Interviewer: The surface this nanobody covers, on a HIT domain-containing protein from Pseudomonadota, is a patch of helices and neighbouring loops.

The target sequence is: MSPSAWSLHPTLEKDTISIGDLPLSRVLVIKDANYPWLLLVPRRPDAVEIIDLNEIEQAQLTTEINRVARALKEITKPDKLNIAALGNVVPQLHVHIIARRTTDAAWPRPVWGAVPPLAHDPQEVEAFIAALRRKIWLS

The starting nanobody is: QLQLVESGGGLVQAGGSMRLSCAASGFVNILGIGWHRQAPGKQRELVAKIALLITIYDDSVKGRFTISRDNTKNTVYLQMNSLKVEDTAVYYCAARVLLDKEIYYYWGQGTQVTVSS

Predicted structure:
Amino acid sequence: MSPSAWSLHPTLEKDTISIGDLPLSRVLVIKDANYPWLLLVPRRPDAVEIIDLNEIEQAQLTTEINRVARALKEITKPDKLNIAALGNVVPQLHVHIIARRTTDAAWPRPVWGAVPPLAHDPQEVEAFIAALRRKIWLS
Amino acid sequence: QLQLVESGGGLVQAGGSMRLSCAASGFVNILGIGWHRQAPGKQRELVAKIALLITIYDDSVKGRFTISRDNTKNTVYLQMNSLKVEDTAVYYCAARVLLDKEIYYYWGQGTQVTVSS
Repeated sequence: MSPSAWSLHPTLEKDTISIGDLPLSRVLVIKDANYPWLLLVPRRPDAVEIIDLNEIEQAQLTTEINRVARALKEITKPDKLNIAALGNVVPQLHVHIIARRTTDAAWPRPVWGAVPPLAHDPQEVEAFIAALRRKIWLS
Repeated sequence: QLQLVESGGGLVQAGGSMRLSCAASGFVNILGIGWHRQAPGKQRELVAKIALLITIYDDSVKGRFTISRDNTKNTVYLQMNSLKVEDTAVYYCAARVLLDKEIYYYWGQGTQVTVSS
């Protein structure tokens, strides 16, 4: 059998909406309307930590983080971005990119555990995803 | 008490500009706030709103109207440029609010905008 194919961790699949692939990473929206909250998941089998990626892959990941973060910043005009890789619950390597506002539900704390997740309004999330796709893939 | 109070409406010539204001008082957890309009004989329709994820405009006003929010005054504005007779309507401020784990919708009294040719 060939080397294992990459697949998205079941918890991430359940908790996100996939919006497209960059050369290395799958780009996802977290199902929590409290925050504009994206994930990048490198499609590298067995990657747990950033240091599991080789130097070329790490450089590519940085490029993809920058591209997605710029799009998110332009669309949402936040007070701050939070960019983090937290893997205690889901060990598959994934990078959070979160648009923060001083008025959001968790400010100034990290978003994890602050309030219960809020379901998206379908029209709002659809418009958000369309805007992200345009900025990331079509600009 | 939670209140939305619109101001700034009136009569304007086609091609002109107008700015609507909505003062929001008593609100703490606004999930979305913006403007709807209702023309005579028509249903109320979304014009523009600032939501948590993104700002949304109806296609008929894109490029002409701009919604903005001044958090220091707790006020939402609708800048309306290049007005058309078709923009004539009562404009309502509306907010979607999270209170005690429940979502509520609040509406202002409305302000008339009349665009003459």

How do they meet?

Designer: Mainly through the binder's CDR2, which lies against the target helix bearing Glu124 and Phe128. Every structure and outcome here comes from computation, with nothing measured. Numbering is sequential along each chain, not an antibody scheme.

Interviewer: What does p.Leu52Val do in CDR2?

Designer: It scores above the start and becomes the running best. Valine keeps leucine's backbone hydrogen bond to target Arg101 and adds packing against Tyr35 and Pro36, so the shorter, branched side chain seems to suit that loop. Binder Ile56 also gains target Gln123.

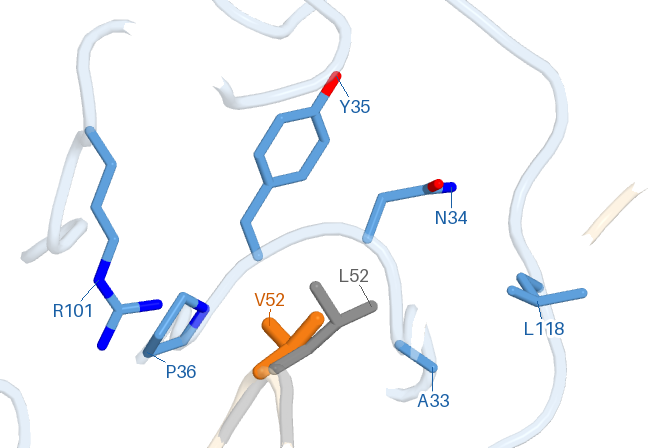
The p.Leu52Val swap, old side chain gray and new orange, with target residues including Tyr35, Pro36 and Arg101 in blue. Only one of the repeated predictions is pictured each time, with dashes for its possible hydrogen bonds; a bond that most other predictions lack is treated as absent in the text.

Interviewer: And p.Ile56Val, further along?

Designer: That variant ranks lower. Isoleucine rests on the target helix at Gln123, Glu124 and Ala127. Valine, one carbon smaller, holds no lasting contact, probably for lack of reach.

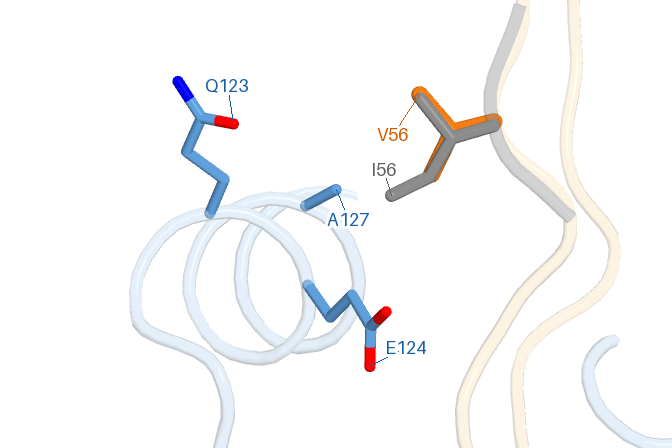
The p.Ile56Val swap with target Gln123, Glu124 and Ala127.

Interviewer: What about p.Ala51Asn?

Designer: It scores far below the running best. Alanine sits against target Glu124, whereas with asparagine the binder cannot be placed reliably. Crowding is a plausible cause.

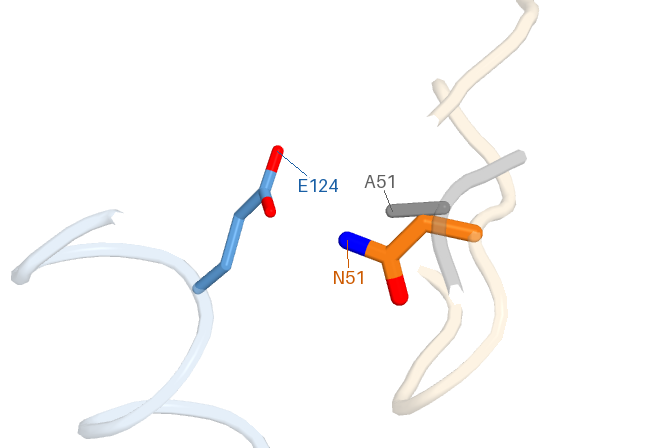
The p.Ala51Asn swap with target Glu124.

Interviewer: How does p.Leu53Tyr fare?

Designer: It ranks far lower. Leucine nestles among target Pro36, His120, Val125 and Phe128. Tyrosine yields no dependable binding arrangement, perhaps because its ring and hydroxyl overfill this largely nonpolar pocket.

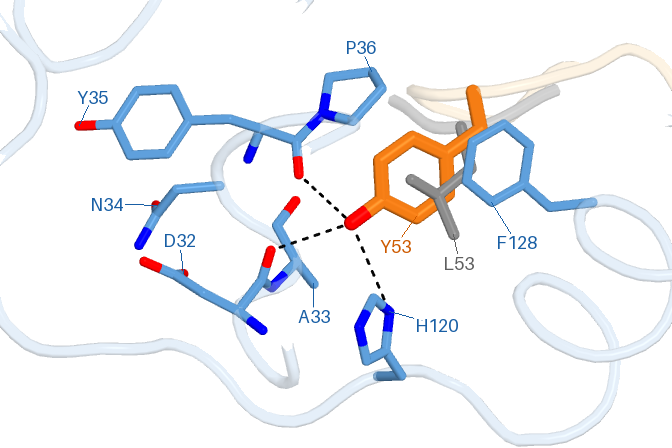
The p.Leu53Tyr swap with target Pro36, His120 and Phe128.

Interviewer: And p.Leu31Ile, in CDR1?

Designer: It scores below the running best. Both isomers contact target Leu118. Target Glu124 loses its salt bridge to binder Lys49 but gains backbone hydrogen bonds from Val52 and Leu53, a trade that leaves the drop unexplained.

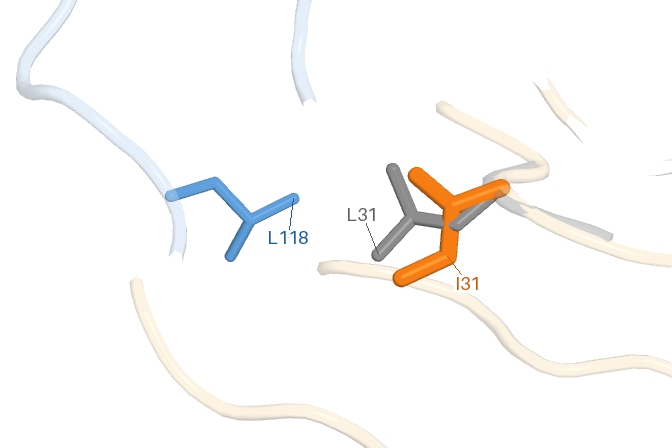
The p.Leu31Ile swap with target Leu118.

Interviewer: What happens with p.Ala51Tyr and p.Val52Leu together?

Designer: The pair ranks far lower. Alanine met target Glu124 and valine met Tyr35 and Pro36, but now no trustworthy complex emerges. The start did dock with Leu52, so bulk at 51 is a suspect, though tyrosine is not seen alone.

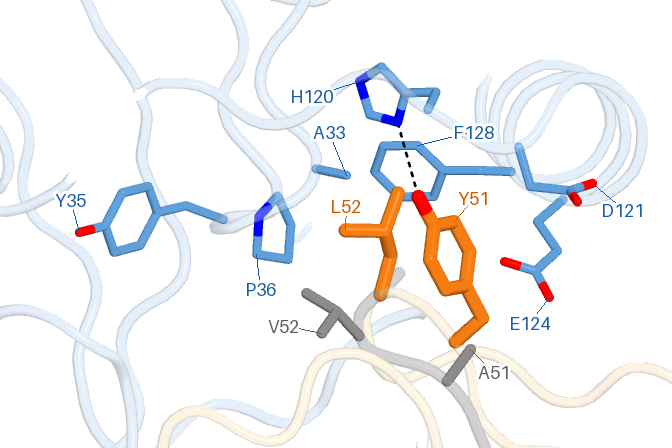
The p.Ala51Tyr and p.Val52Leu swaps with target Tyr35, Pro36 and Glu124.

Interviewer: What of p.Asn29Arg, in CDR1?

Designer: It scores far above the running best and takes its place. Asparagine had no stable partner. Arginine hydrogen-bonds to target Asn34 and lies against Ala105, presumably because its length carries a polar tip to those loops. Target Glu124 again trades binder Lys49 for the backbone of Val52 and Leu53.

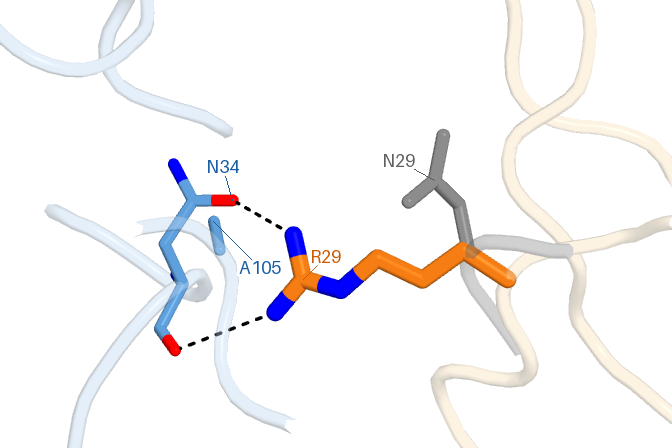
The p.Asn29Arg swap with target Asn34 and Ala105.

Interviewer: And p.Arg29Ser with p.Leu53Val?

Designer: This variant ranks lower. Serine loses target Asn34 and Ala105, while valine keeps Pro36, Glu124 and Phe128 but gives up His120 and Val125. Either shortening could be responsible.

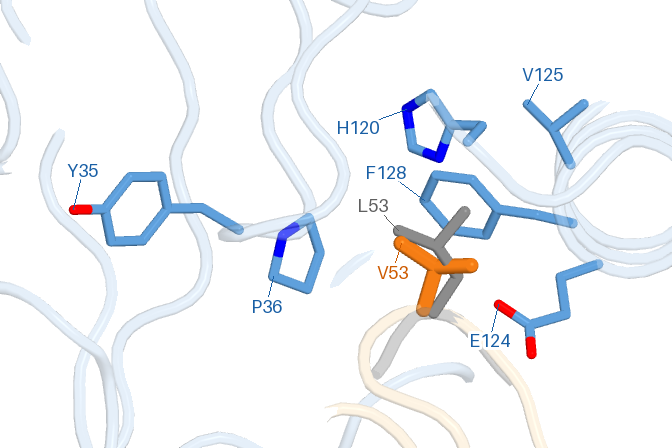
The p.Leu53Val swap with target Pro36, His120, Val125 and Phe128.

Interviewer: How about p.Leu31Val?

Designer: It scores below the running best. Valine only grazes target Leu118, suggesting that leucine's length matters for this hydrophobic contact. Binder Arg96 also loses its hydrogen bond to the backbone of target Ala119.

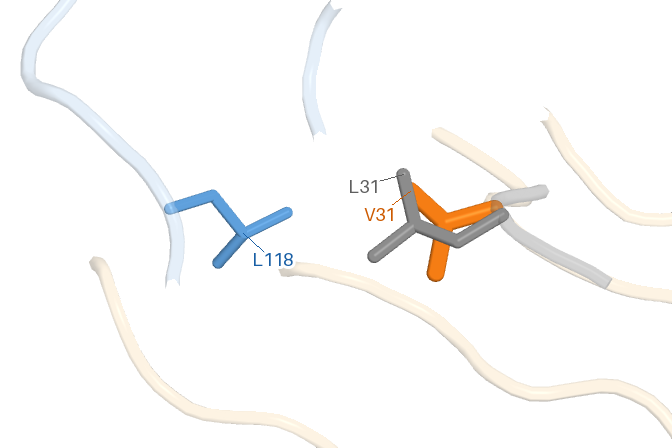
The p.Leu31Val swap with target Leu118.

Interviewer: In CDR3, what does p.Tyr105Phe do?

Designer: It ranks about level, so tyrosine stays. Tyrosine only brushes target Asp121, and phenylalanine has no persistent contact, which suggests a peripheral position.

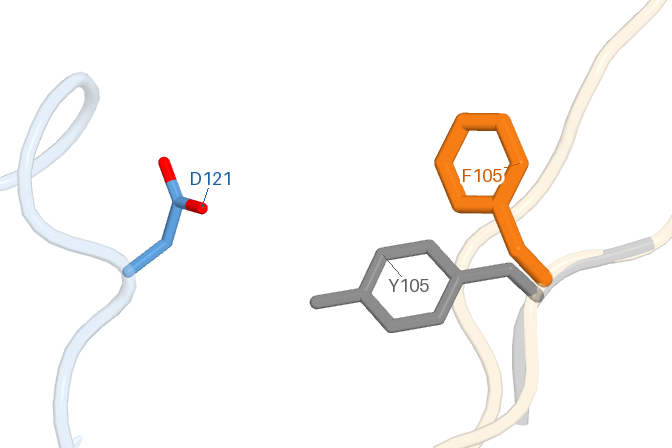
The p.Tyr105Phe swap with target Asp121.

Interviewer: And p.Arg29Phe alongside p.Leu98Trp?

Designer: Together they score below the running best. Phenylalanine still meets target Ala105, but its ring cannot hydrogen-bond to Asn34. In CDR3, tryptophan leans on target Leu118 as leucine did. The two effects cannot be separated.

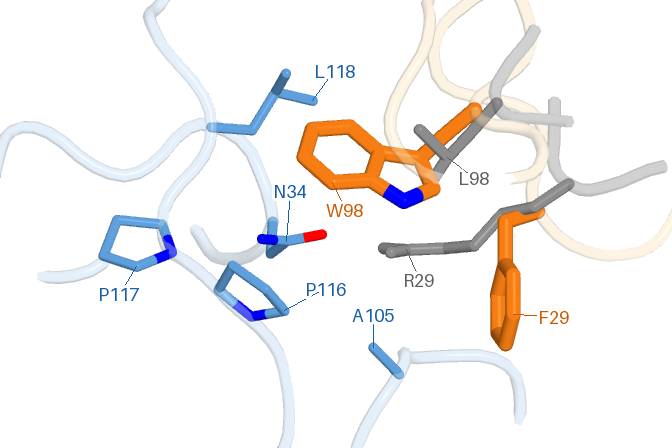
The p.Arg29Phe and p.Leu98Trp swaps with target Asn34, Ala105 and Leu118.

Interviewer: Where does p.Leu53Ile land?

Designer: Roughly even with the running best, which keeps leucine. Isoleucine touches the same target residues, although the backbone hydrogen bond to Glu124 goes. The pocket appears to accept either aliphatic shape at this size.

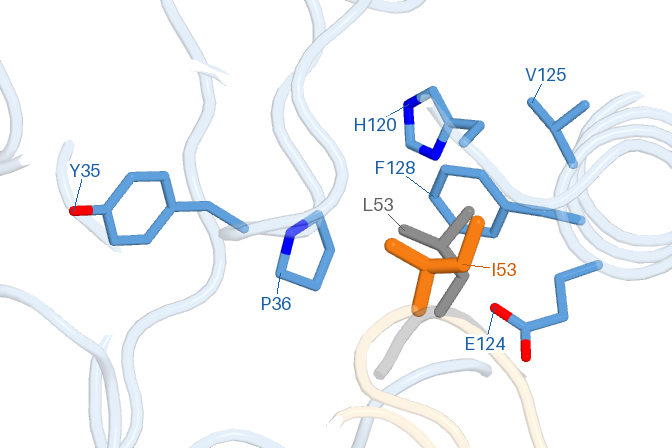
The p.Leu53Ile swap with target Pro36, His120, Glu124 and Phe128.

Interviewer: And p.Leu53Arg?

Designer: It ranks far lower. Arginine gains a salt bridge to target Glu124 and a hydrogen bond to His120, but loses Val125, while binder Val52 comes off target Tyr35 and Pro36. Putting charge in a greasy pocket probably costs more than the new bonds return.

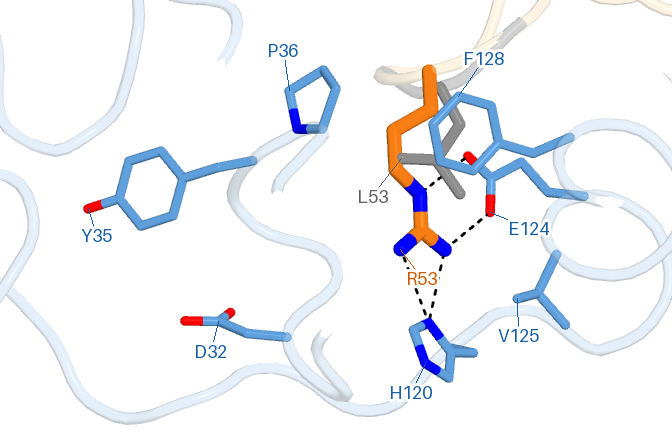
The p.Leu53Arg swap with target Tyr35, Pro36, His120 and Glu124.

Interviewer: What comes of p.Arg29His?

Designer: The variant scores below the running best. Histidine retains target Ala105 but not the bond to Asn34, likely being too short. The CDR2 backbone bonds to target Glu124 also disappear.

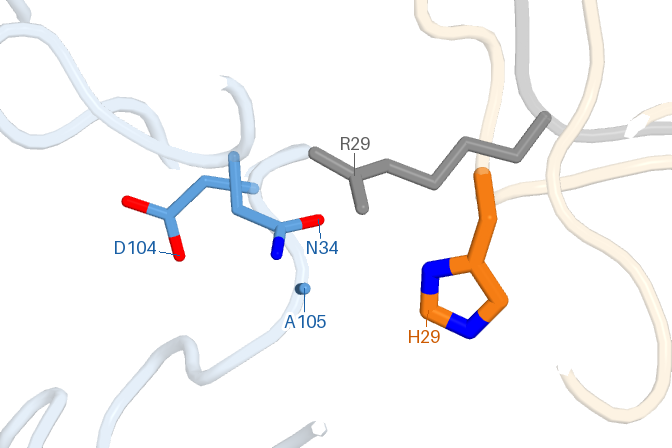
The p.Arg29His swap with target Asn34 and Ala105.

Interviewer: How do p.Leu31Ile and p.Ile56Ala do together?

Designer: They rank far lower. Isoleucine hardly reaches target Leu118, alanine lets go of Glu124 and Ala127, and binder Ile54 loses target Ile75 and Phe128. Thinner hydrophobic packing may explain it, with each swap's share unknown.

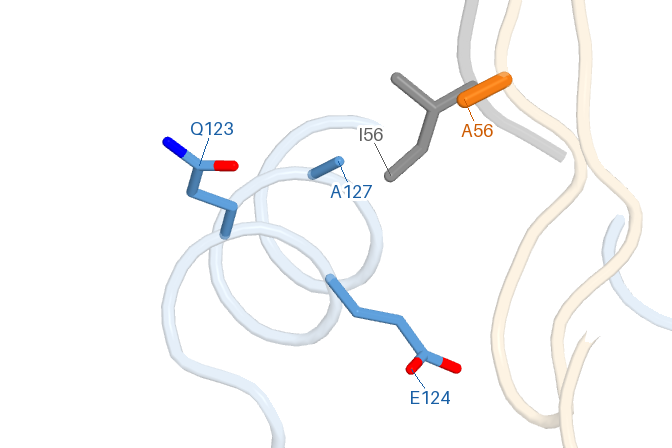
The p.Ile56Ala swap with target Gln123, Glu124 and Ala127.

Interviewer: And p.Arg96Lys, in CDR3?

Designer: It is about a tie, and arginine stays. A hydrogen bond to the backbone of target Ala119 gives way to a salt bridge with Asp121, so either positive side chain seems to serve.

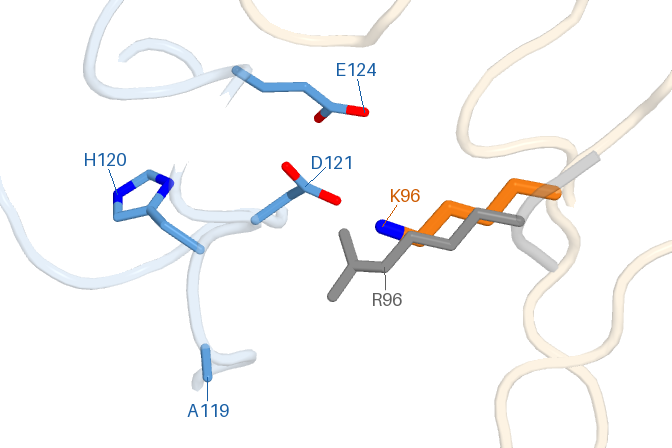
The p.Arg96Lys swap with target Ala119 and Asp121.

Interviewer: What about p.Ala51Gly with p.Leu98Ser?

Designer: The pair ranks higher, and both swaps join the running best. Glycine only skims target Glu124 and serine only skims Leu118, where their predecessors packed. Meanwhile binder Lys101 gains target Pro116, and binder Ile103 gains Leu118 and Ala119. Smaller residues may let CDR3 settle differently, but neither swap can take the credit alone.

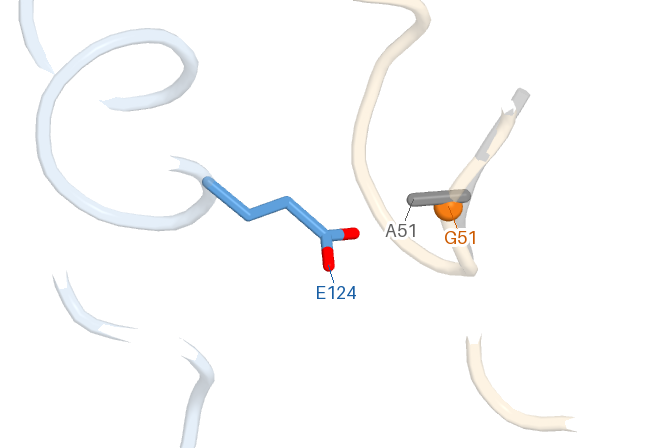
The p.Ala51Gly swap with target Glu124.

Interviewer: Which design ranks highest overall?

Designer: The one carrying p.Asn29Arg, p.Ala51Gly, p.Leu52Val and p.Leu98Ser. It scores far above the start, with a confidently predicted interface.

Its sequence is: QLQLVESGGGLVQAGGSMRLSCAASGFVRILGIGWHRQAPGKQRELVAKIGVLITIYDDSVKGRFTISRDNTKNTVYLQMNSLKVEDTAVYYCAARVSLDKEIYYYWGQGTQVTVSS

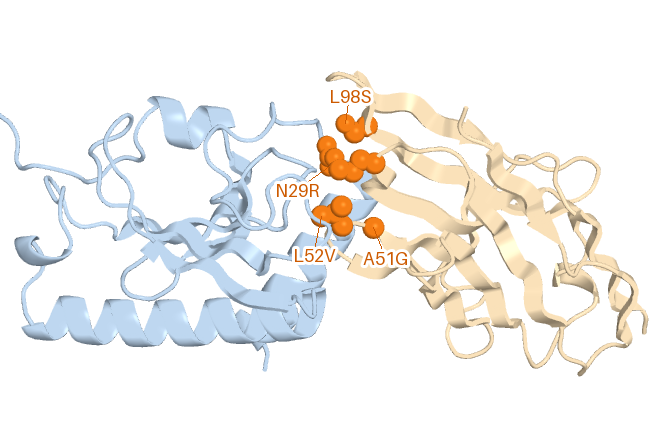
The whole final complex, target pale blue and binder pale orange, with side chains that differ from the start as orange spheres.

Interviewer: So what does this target want from a binder?

Designer: The predictions favor an aliphatic core in CDR2: binder Val52 against target Tyr35 and Pro36, leucine or isoleucine at 53 in the pocket by Phe128, and Ile54 and Ile56 along the helical face. In CDR1, they favor Arg29 reaching target Asn34, and Leu31 on target Leu118. CDR3 covers the target loop from Pro116 to Asp121, with arginine or lysine at binder position 96, and does best when Ser98 accompanies Gly51.

On the binder, they disfavor anything larger than alanine among the residues tried at 51, tyrosine or arginine at 53, and shorter side chains at 29, 31 and 56.